The starting design is a nanobody that lays its three binding loops (CDR1, CDR2 and CDR3) and part of its framework against a glycosyltransferase family 9 protein from Maribacter.

The target sequence is: MAGNKFLVIQQKMIGDVLNSTLICEHLKIHFPDATVHYVINEHTLPVVEGNPHIDKIILFKKEYKRSKIKFYKFLKDFKQEEYAAVIDVYCKTESNLISYFAKSKTKISYEKWYSKFIYTDLFRYSNSTDSELGLAVENRLLLLSPLIQNLK

The starting binder sequence is: QVQLQESGGGLVQPGGSLRLSCAASGRTFDIEDYSWFRQAPGKEREFVAVAMLGNIPKFYADSVQGRFTVSRDDAKNTVYLQMNSLKPEDTAVYYCAIEDSSRDPSDYGYWGQGTQVTVSS

Predicted structure:
């Protein structure tokens, strides 16, 4: 069963990368045997090194943006694993492609005009919140709802 | 800093063909996605097609699948939309777009000025 390996993608700035480890933490809490892979931009590595909720850090290097050949080789690596879910917090061209190539029956991200061709579960990115948790946390927790009932 | 210029629009009879071009200038990266949208009078702008990383993958709106082909020539920073078997409902202003790397997933950022396609007898 391919039921315990998860791919989480966040390629924004260091604050977003750190905050999105909340997703990794919740995966470990609700799936105790989970293996969590986290895709980040290379320059944000220091804020997640040693994080106990991440089993493998996968680095997106700047050179991939300027070399289709190197990027294709990087993308093919994601076909070698089968993921229980892909959780794409970034939802931009780079992560849309990583998610497209990744092997999983559950791919979760935010709505945008071509995301329906890639992801199985789509959520609207909210610009307002009633919650005391704040907008950034709420948007990230929303992505876990296909996997975790009664998230808190 | 990215500028997009569409061309190739015009008047064509039903069943005919047109090829649209979108030239990009300014700073670009090889992995940018190039997208086509269209807007008919009185309607919302709708997605038509996208060419991602080196023409793979490509995605099409259901209404144009099998009739339109998107492609890229990255050496020329140009994206094309080959439109075959055109129908009156394809009449619209066609826009080229490139995604801005902003935080909001729905923020596209860079749009061309559009080119008119009219399909009429």
């Amino acid at each position: 069963m391919a039921g315990n390996k998860f791919l989480v993608i966040q390629q924004k700035m260091i604050g977003d990368v750190l905050n999105s480890t909340l997703i990794c933490e919740h995966l470990k809490i609700h799936f105790p045997d989970a293996t969590v892979h986290y895709v980040i931009n290379e320059h944000t590595l220091p804020v997640v090194e040693g994080n106990p909720h991440i089993d493998k850090i996968i680095l997106f290097k700047k050179e991939y943006k300027r070399s289709k050949i190197k990027f294709y080789k990087f993308l093919k690596d994601f076909k070698q694993e089968e993921y229980a879910a892909v959780i794409d917090v970034y939802c931009k061209t780079e992560s849309n492609l990583i998610s497209y190539f990744a092997k999983s029956k559950t791919k979760i991200s935010y709505e945008k005009w071509y995301s329906k061709f890639i992801y199985t579960d789509l959520f609207r990115y909210s610009n307002s919140t009633d919650s005391e948790l704040g907008l950034a946390v709420e948007n990230r927790l929303l992505l876990l709802s296909p996997l975790i009932q009664n998230l808190k | 800093q990215v500028q997009l210029q569409e061309s190739g629009g015009g008047l064509v009879q039903p069943g005919g063909s047109l090829r649209l071009s979108c030239a990009a200038s300014g700073r670009t990266f090889d992995i940018e996605d190039y997208s086509w949208f269209r807007q008919a009078p009185g309607k919302e702008r709708e997605f038509v097609a996208v060419a991602m990383l080196g023409n793979i993958p490509k995605f099409y709106a259901d209404s144009v699948q099998g009739r339109f082909t998107v492609s890229r020539d990255d050496a020329k920073n140009t994206v094309y939309l080959q439109m075959n078997s055109l129908k009156p409902e394809d009449t619209a202003v066609y826009y080229c777009a490139i995604e801005d790397s902003s935080r909001d997933p729905s923020d596209y950022g860079y749009w061309g000025q559009g080119t008119q396609v009219t399909v009429s007898s």

Residues are numbered sequentially along each chain, not by an antibody scheme. All structures and outcomes here are computed predictions, plausible but untested by experiment.

In the binder, I31 rests against target K65, F71 and E94, while M52, L53, P57 and F59 cover a largely hydrophobic surface that includes target F71, L97, Y100 and F117. Binder F37, F47, V50 and Y108 gather around target W113 and Y114. Binder D33 hydrogen-bonds to target T93 and Y114, and binder E99 forms salt bridges with target K92 and K112. Each mutant is made from, and compared with, the parent sequence, meaning the best binder so far.

What does D33H+E99W do to the starting design? The mutant ranks far lower. Histidine stays against target T93 and Y114 but loses the aspartate's hydrogen bonds. Tryptophan reaches target W113 and Y114, giving up the salt bridges to K92 and K112 and the hydrogen bonds to T93. Aromatic contact seems a poor substitute for this polar network, though either edit could be responsible.

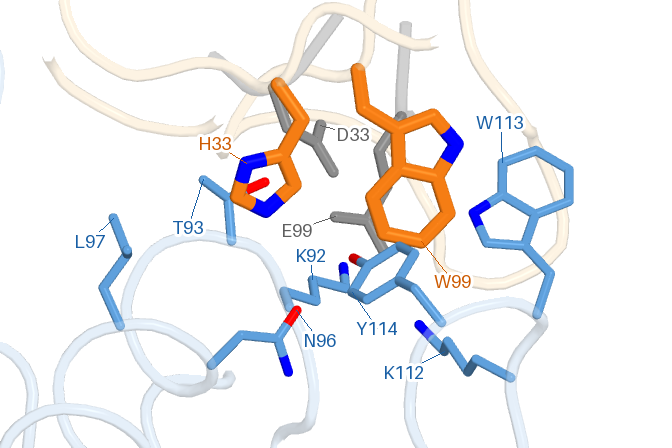
D33H and E99W near target K92, T93, K112 and Y114, with old side chains gray, new ones orange and target residues blue. Dashes in these pictures mark polar contacts in a single prediction; some don't hold up in repeat predictions, and the text doesn't count them.

How does D30N+L53K fare? It ranks far lower, and the binder cannot be placed on the target with confidence. In the parent sequence, D30 touches target K68, and L53 sits among target F71, Y72 and L97. A charged lysine would plausibly suit that oily patch badly, but there are no reliable new contacts to confirm this.

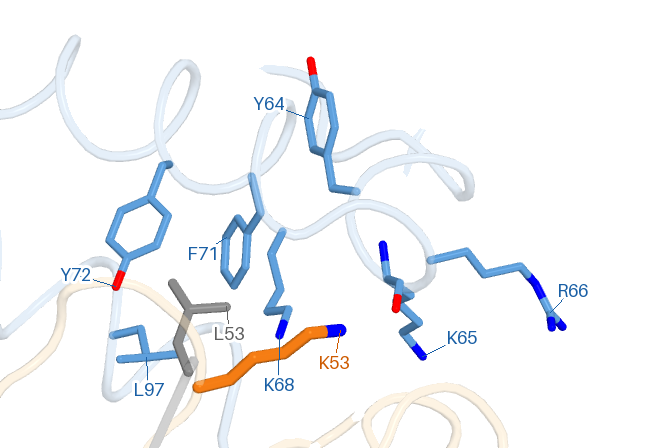
L53K, laid onto the parent's pose, with target F71, Y72 and L97.

What follows from the larger side chains of V50Y+D104W? The result ranks far lower, and its position on the target is uncertain. Binder V50 originally meets target Y114, while binder D104 hydrogen-bonds through its backbone to target K92. Crowding by either ring is possible, but the contacts cannot settle the cause.

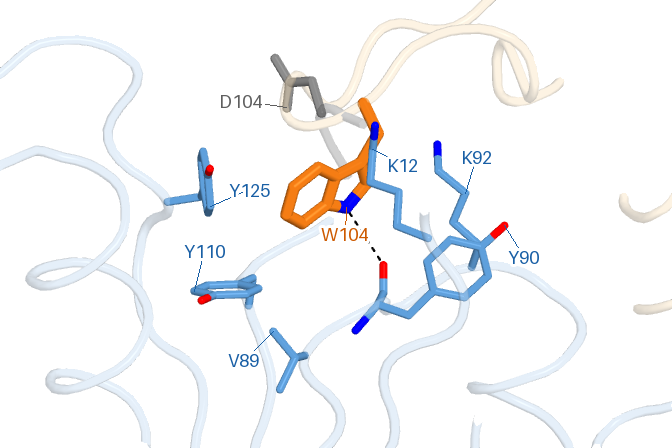
D104W beside target K12, Y90, K92, Y110 and Y125.

Where does S101L+S102T+R103S, a run of edits in CDR3, place the binder? It ranks higher and becomes the parent sequence. Binder S101 only grazes target K92, whereas leucine lies against it and makes a backbone hydrogen bond to target Y90. Binder S103 hydrogen-bonds to target K92, replacing an arginine that hardly engages target K12 or K92, and binder T102 just brushes target K12. Both the new bonds and the removal of a positive charge near lysines may help, but their effects are not separated.

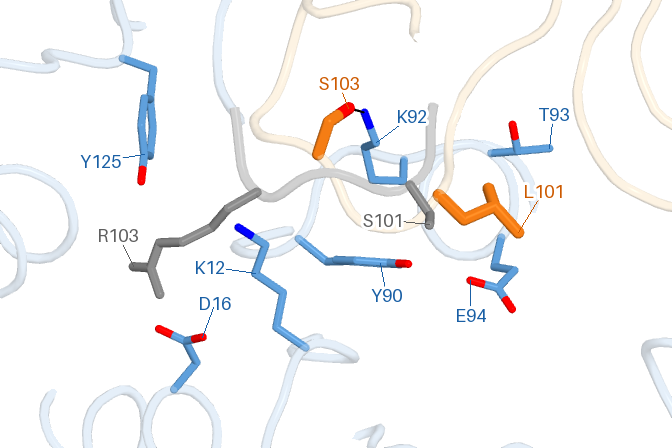
S101L and R103S with target K12, Y90 and K92.

What is the effect of P57L+D104G on this new parent? The mutant ranks about the same and is not kept. Binder L57 retains proline's contact with target Y100 but not with L97. Glycine preserves the backbone hydrogen bond to target K92 while losing the aspartate's salt bridge to target K12 and contact with Y125. Binder L53 also reaches target L75, so gains and losses may cancel.

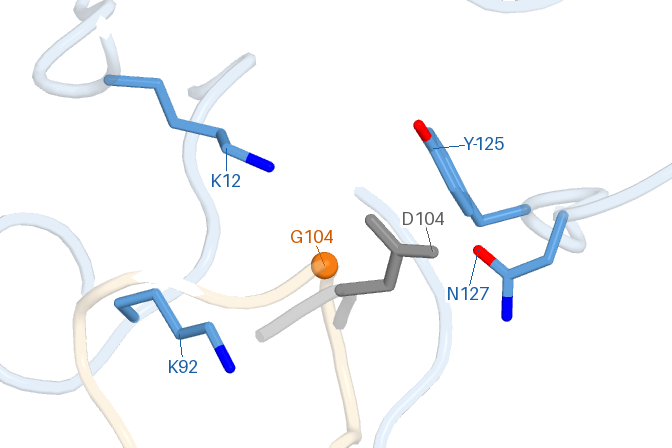
D104G near target K12, K92 and Y125.

How does L101F+Y108W compare? It ranks lower. Phenylalanine lies against target T93 and E94, without leucine's contact with target K92 or its backbone hydrogen bond to Y90. Tryptophan keeps tyrosine's contact with target W113 and adds K112, but binder S106 loses that same lysine. The larger rings may shift CDR3 out of a favorable fit.

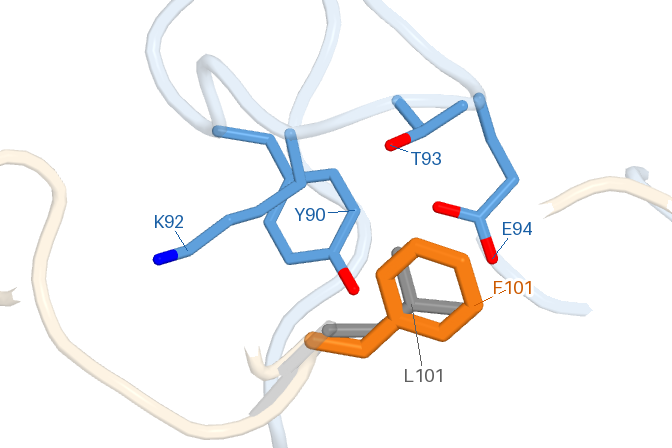
L101F with target Y90, K92, T93 and E94.

What happens with I56Y+E99Y+D104P? The design ranks lower. Binder Y56 engages target Y72, Y100 and F101, where isoleucine makes little contact. However, binder Y99 merely leans on target K92, lacking glutamate's salt bridges and its hydrogen bonds to target T93. Proline, which has no backbone NH and no charge, loses the bonds to target K92 and K12. The polar losses in CDR3 probably outweigh the gain in CDR2.

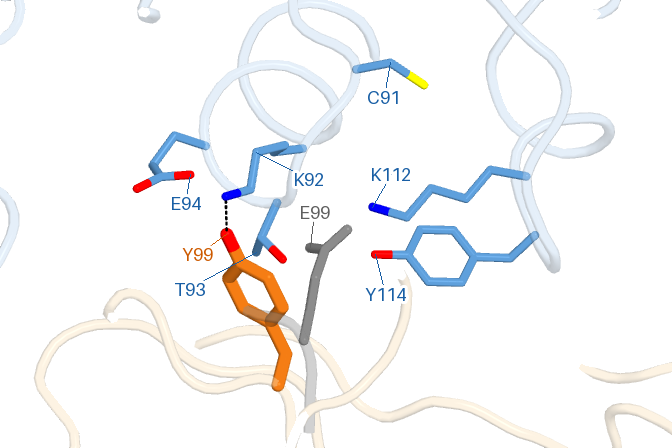
E99Y among target K92, T93, K112 and Y114.

How does the binder respond to G54Y+P57L in CDR2? It ranks higher, and both edits join the parent sequence. Glycine scarcely reaches target Y72, whereas tyrosine rests on target K68, whose long side chain offers a surface for a ring. Binder L57 again keeps target Y100 and gives up L97. Nearby, binder L53 gains target L75 and F101, and binder M52 takes over target I118 from binder F59. The loop appears better seated. The earlier neutral result with P57L hints that tyrosine matters, but neither edit is tested alone.

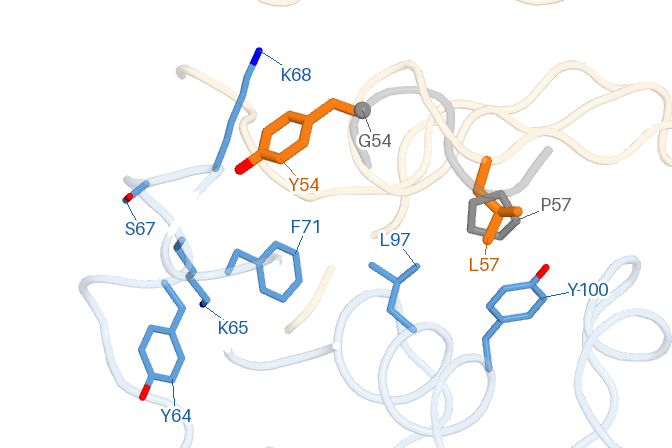
G54Y and P57L with target K68, L97 and Y100.

What comes of D33Y+S103E+D104W? This mutant ranks far lower. Tryptophan spreads over target K12, Y90, K92, Y110 and Y125, but forfeits the salt bridge to K12. Binder Y33 trades hydrogen bonding with target T93 for N96, and binder E103 bonds to target K92 through its backbone instead of its side chain. Binder F47 and V50 lose target Y114, and binder L101 loses its bond to target Y90, suggesting that the added bulk displaces useful neighbors.

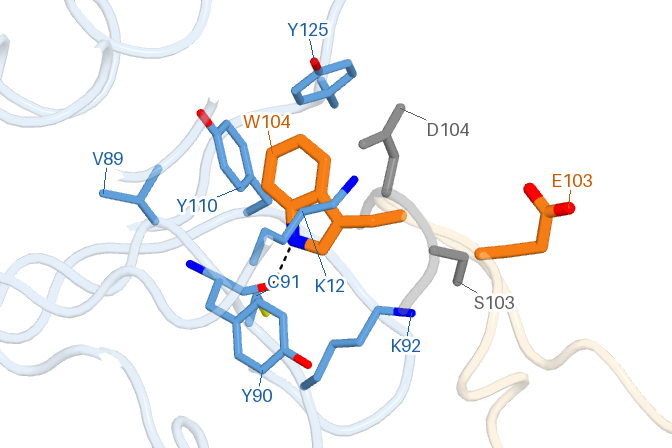
S103E and D104W near target K12, Y90, K92 and Y125.

Where does D33N+L53K+S106I land? It ranks far lower than the parent sequence. Lysine leaves target L75, L97 and F101 for a salt bridge with target E94, close to the like charge of K65. Meanwhile binder I31 loses target K65, F71 and E94. Asparagine still hydrogen-bonds to target T93 and Y114 but fits less closely, and isoleucine cannot make serine's hydrogen bond to target N127. Both mutants carrying L53K fall steeply, which points to the lysine without isolating it.

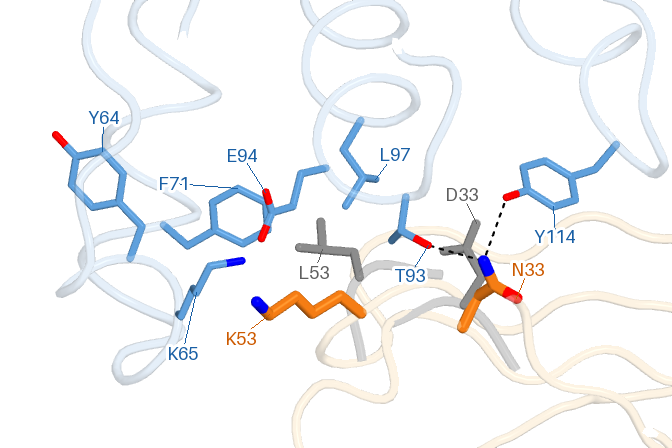
D33N and L53K with target K65, F71, T93, E94 and Y114.

What about L53Y+F59I+D107W? The combination ranks lower. Tyrosine keeps target F71 but turns toward target K65, leaving L75, L97 and F101. Binder I59 exchanges target Y100 for Y114 and I118, and binder W107 loses the backbone hydrogen bond to target K92. As with lysine at binder position 53, leaving the hydrophobic patch may be part of the cost.

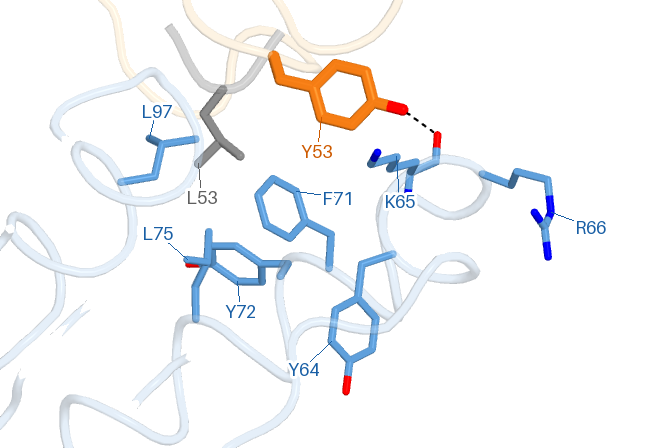
L53Y among target K65, F71, L75 and L97.

Does F59M+E99Q change the ranking? Yes, the mutant ranks lower. Methionine preserves phenylalanine's contacts with target Y100 and F117 and adds I118. Glutamine hydrogen-bonds to target T93, K112 and Y114, but being neutral it cannot keep the salt bridge to K112. A need for negative charge at binder position 99 would fit the tryptophan and tyrosine results too, although F59M may contribute here.

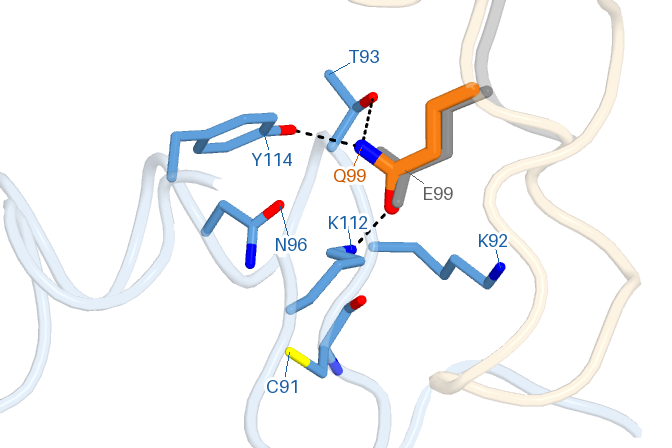
E99Q with target K92, T93, K112 and Y114.

How does L101F+D107E turn out? It ranks lower. Glutamate retains aspartate's backbone hydrogen bond to target K92. Binder L101, which in this parent lies against target T93 and E94, gives way to a ring touching target K92 and T93, and the backbone bond to target Y90 disappears. Both L101F mutants lose that bond, making it a reasonable suspect.

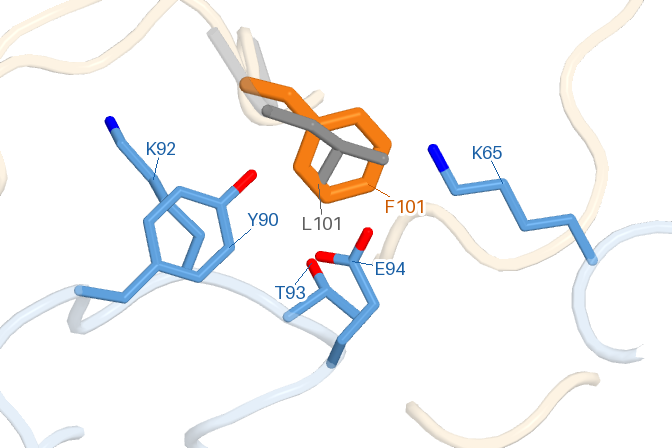
L101F beside target Y90, K92, T93 and E94.

What do the smaller side chains of L101S+D104G bring? The binder ranks lower. Serine only skims target Y90 and K92, losing leucine's backbone bond and its contacts with target T93 and E94. Glycine again gives up target K12 and Y125. Since D104G also appears in a mutant that holds level, the loss of leucine is the likelier cause, though the parents differ.

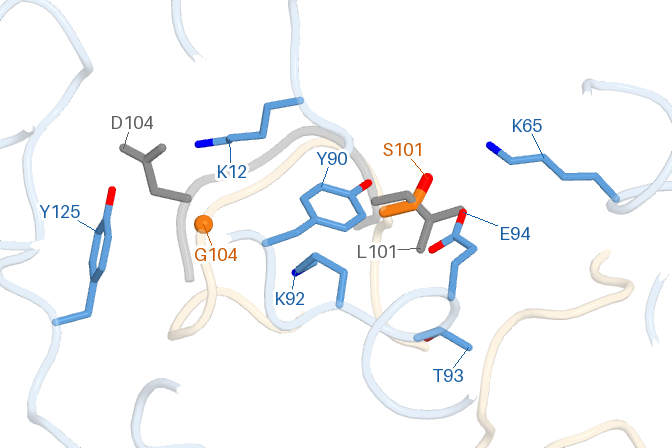
L101S and D104G near target K12, Y90, T93, E94 and Y125.

How is the design affected by M52F+Y54D? It ranks lower. Phenylalanine keeps methionine's contacts with target L97 and Y114 but swaps I118 for T93. Aspartate hardly reaches target K68, so the tyrosine's contact is lost and no salt bridge replaces it, despite the opposite charges. Binder L101 also slips off target T93 and E94. Either edit could account for the drop.

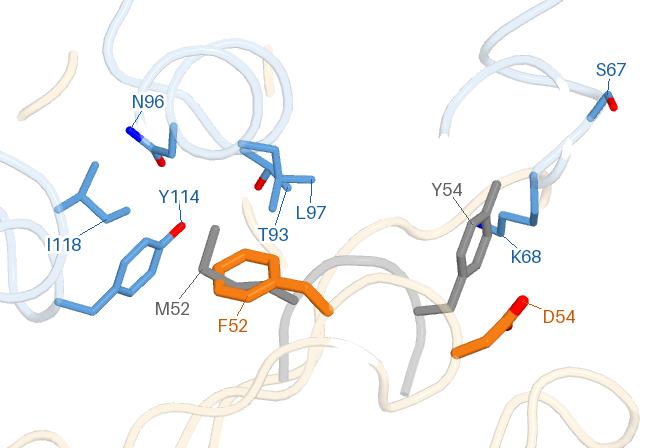
M52F and Y54D with target K68, L97, Y114 and I118.

What results from M52L+L101S? The pair ranks lower. Binder L52 touches target L97 and Y114 but lacks methionine's reach to I118. Binder S101 keeps the backbone bond to target Y90 this time, yet loses T93 and E94, and binder D33 and D104 loosen their hold on target T93 and K12, respectively. Preserving the bond to target Y90 is apparently not enough.

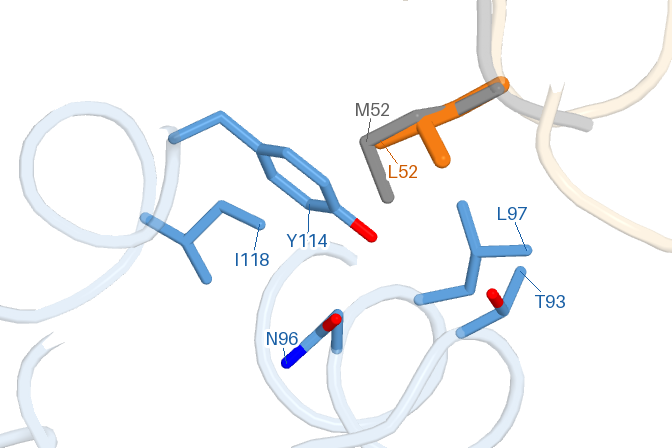
M52L near target L97, Y114 and I118.

Where does I31P+D33G+Y108W stand? It ranks lower. Proline withdraws from isoleucine's site at target K65, F71 and E94, and glycine loses aspartate's hydrogen bonds to target T93 and Y114. Tryptophan holds only target W113, whereas tyrosine also touches K112 and hydrogen-bonds to Y114. Every edited position loses contact, so the cost may be shared.

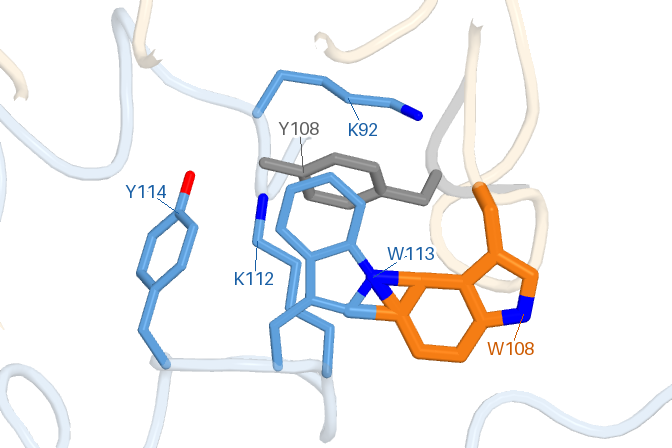
Y108W with target K112, W113 and Y114.

The best design overall carries G54Y+P57L+S101L+S102T+R103S. It ranks far higher than the start, and its interface is predicted with confidence.

Its sequence is: QVQLQESGGGLVQPGGSLRLSCAASGRTFDIEDYSWFRQAPGKEREFVAVAMLYNILKFYADSVQGRFTVSRDDAKNTVYLQMNSLKPEDTAVYYCAIEDLTSDPSDYGYWGQGTQVTVSS

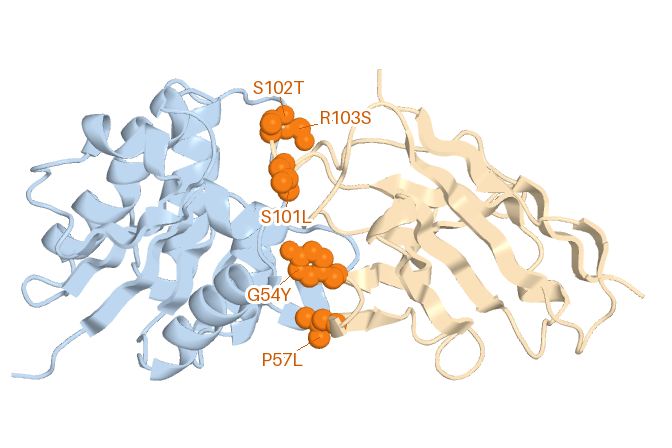
The whole final complex, with the target pale blue, the binder pale orange and side chains that differ from the start as orange spheres.

The predictions favor a binder that combines hydrophobic coverage with a closely fitted polar network, although every preference is inferred from combined edits. On the hydrophobic side, they favor leucine at binder position 53 for target F71, L75, L97 and F101, flexible methionine at 52, and an aromatic ring at 54 against target K68. Binder L57 and F59 cover target Y100, binder I31 meets target F71, and binder F37, F47, V50 and Y108 surround target W113 and Y114.

On the polar side, they favor aspartate at binder position 33 for target T93 and Y114, and glutamate at 99 between target K92 and K112. Leucine suits binder position 101, with its backbone bonded to target Y90, and a small hydrogen-bonding residue suits 103. The salt bridge from binder D104 to target K12 seems less essential. The changes to avoid, as modelled, are lysine or tyrosine at binder position 53, removal of the acids at 33 and 99, serine at 101, and bulkier rings at 101, 104 or 108, even when they add contacts of their own.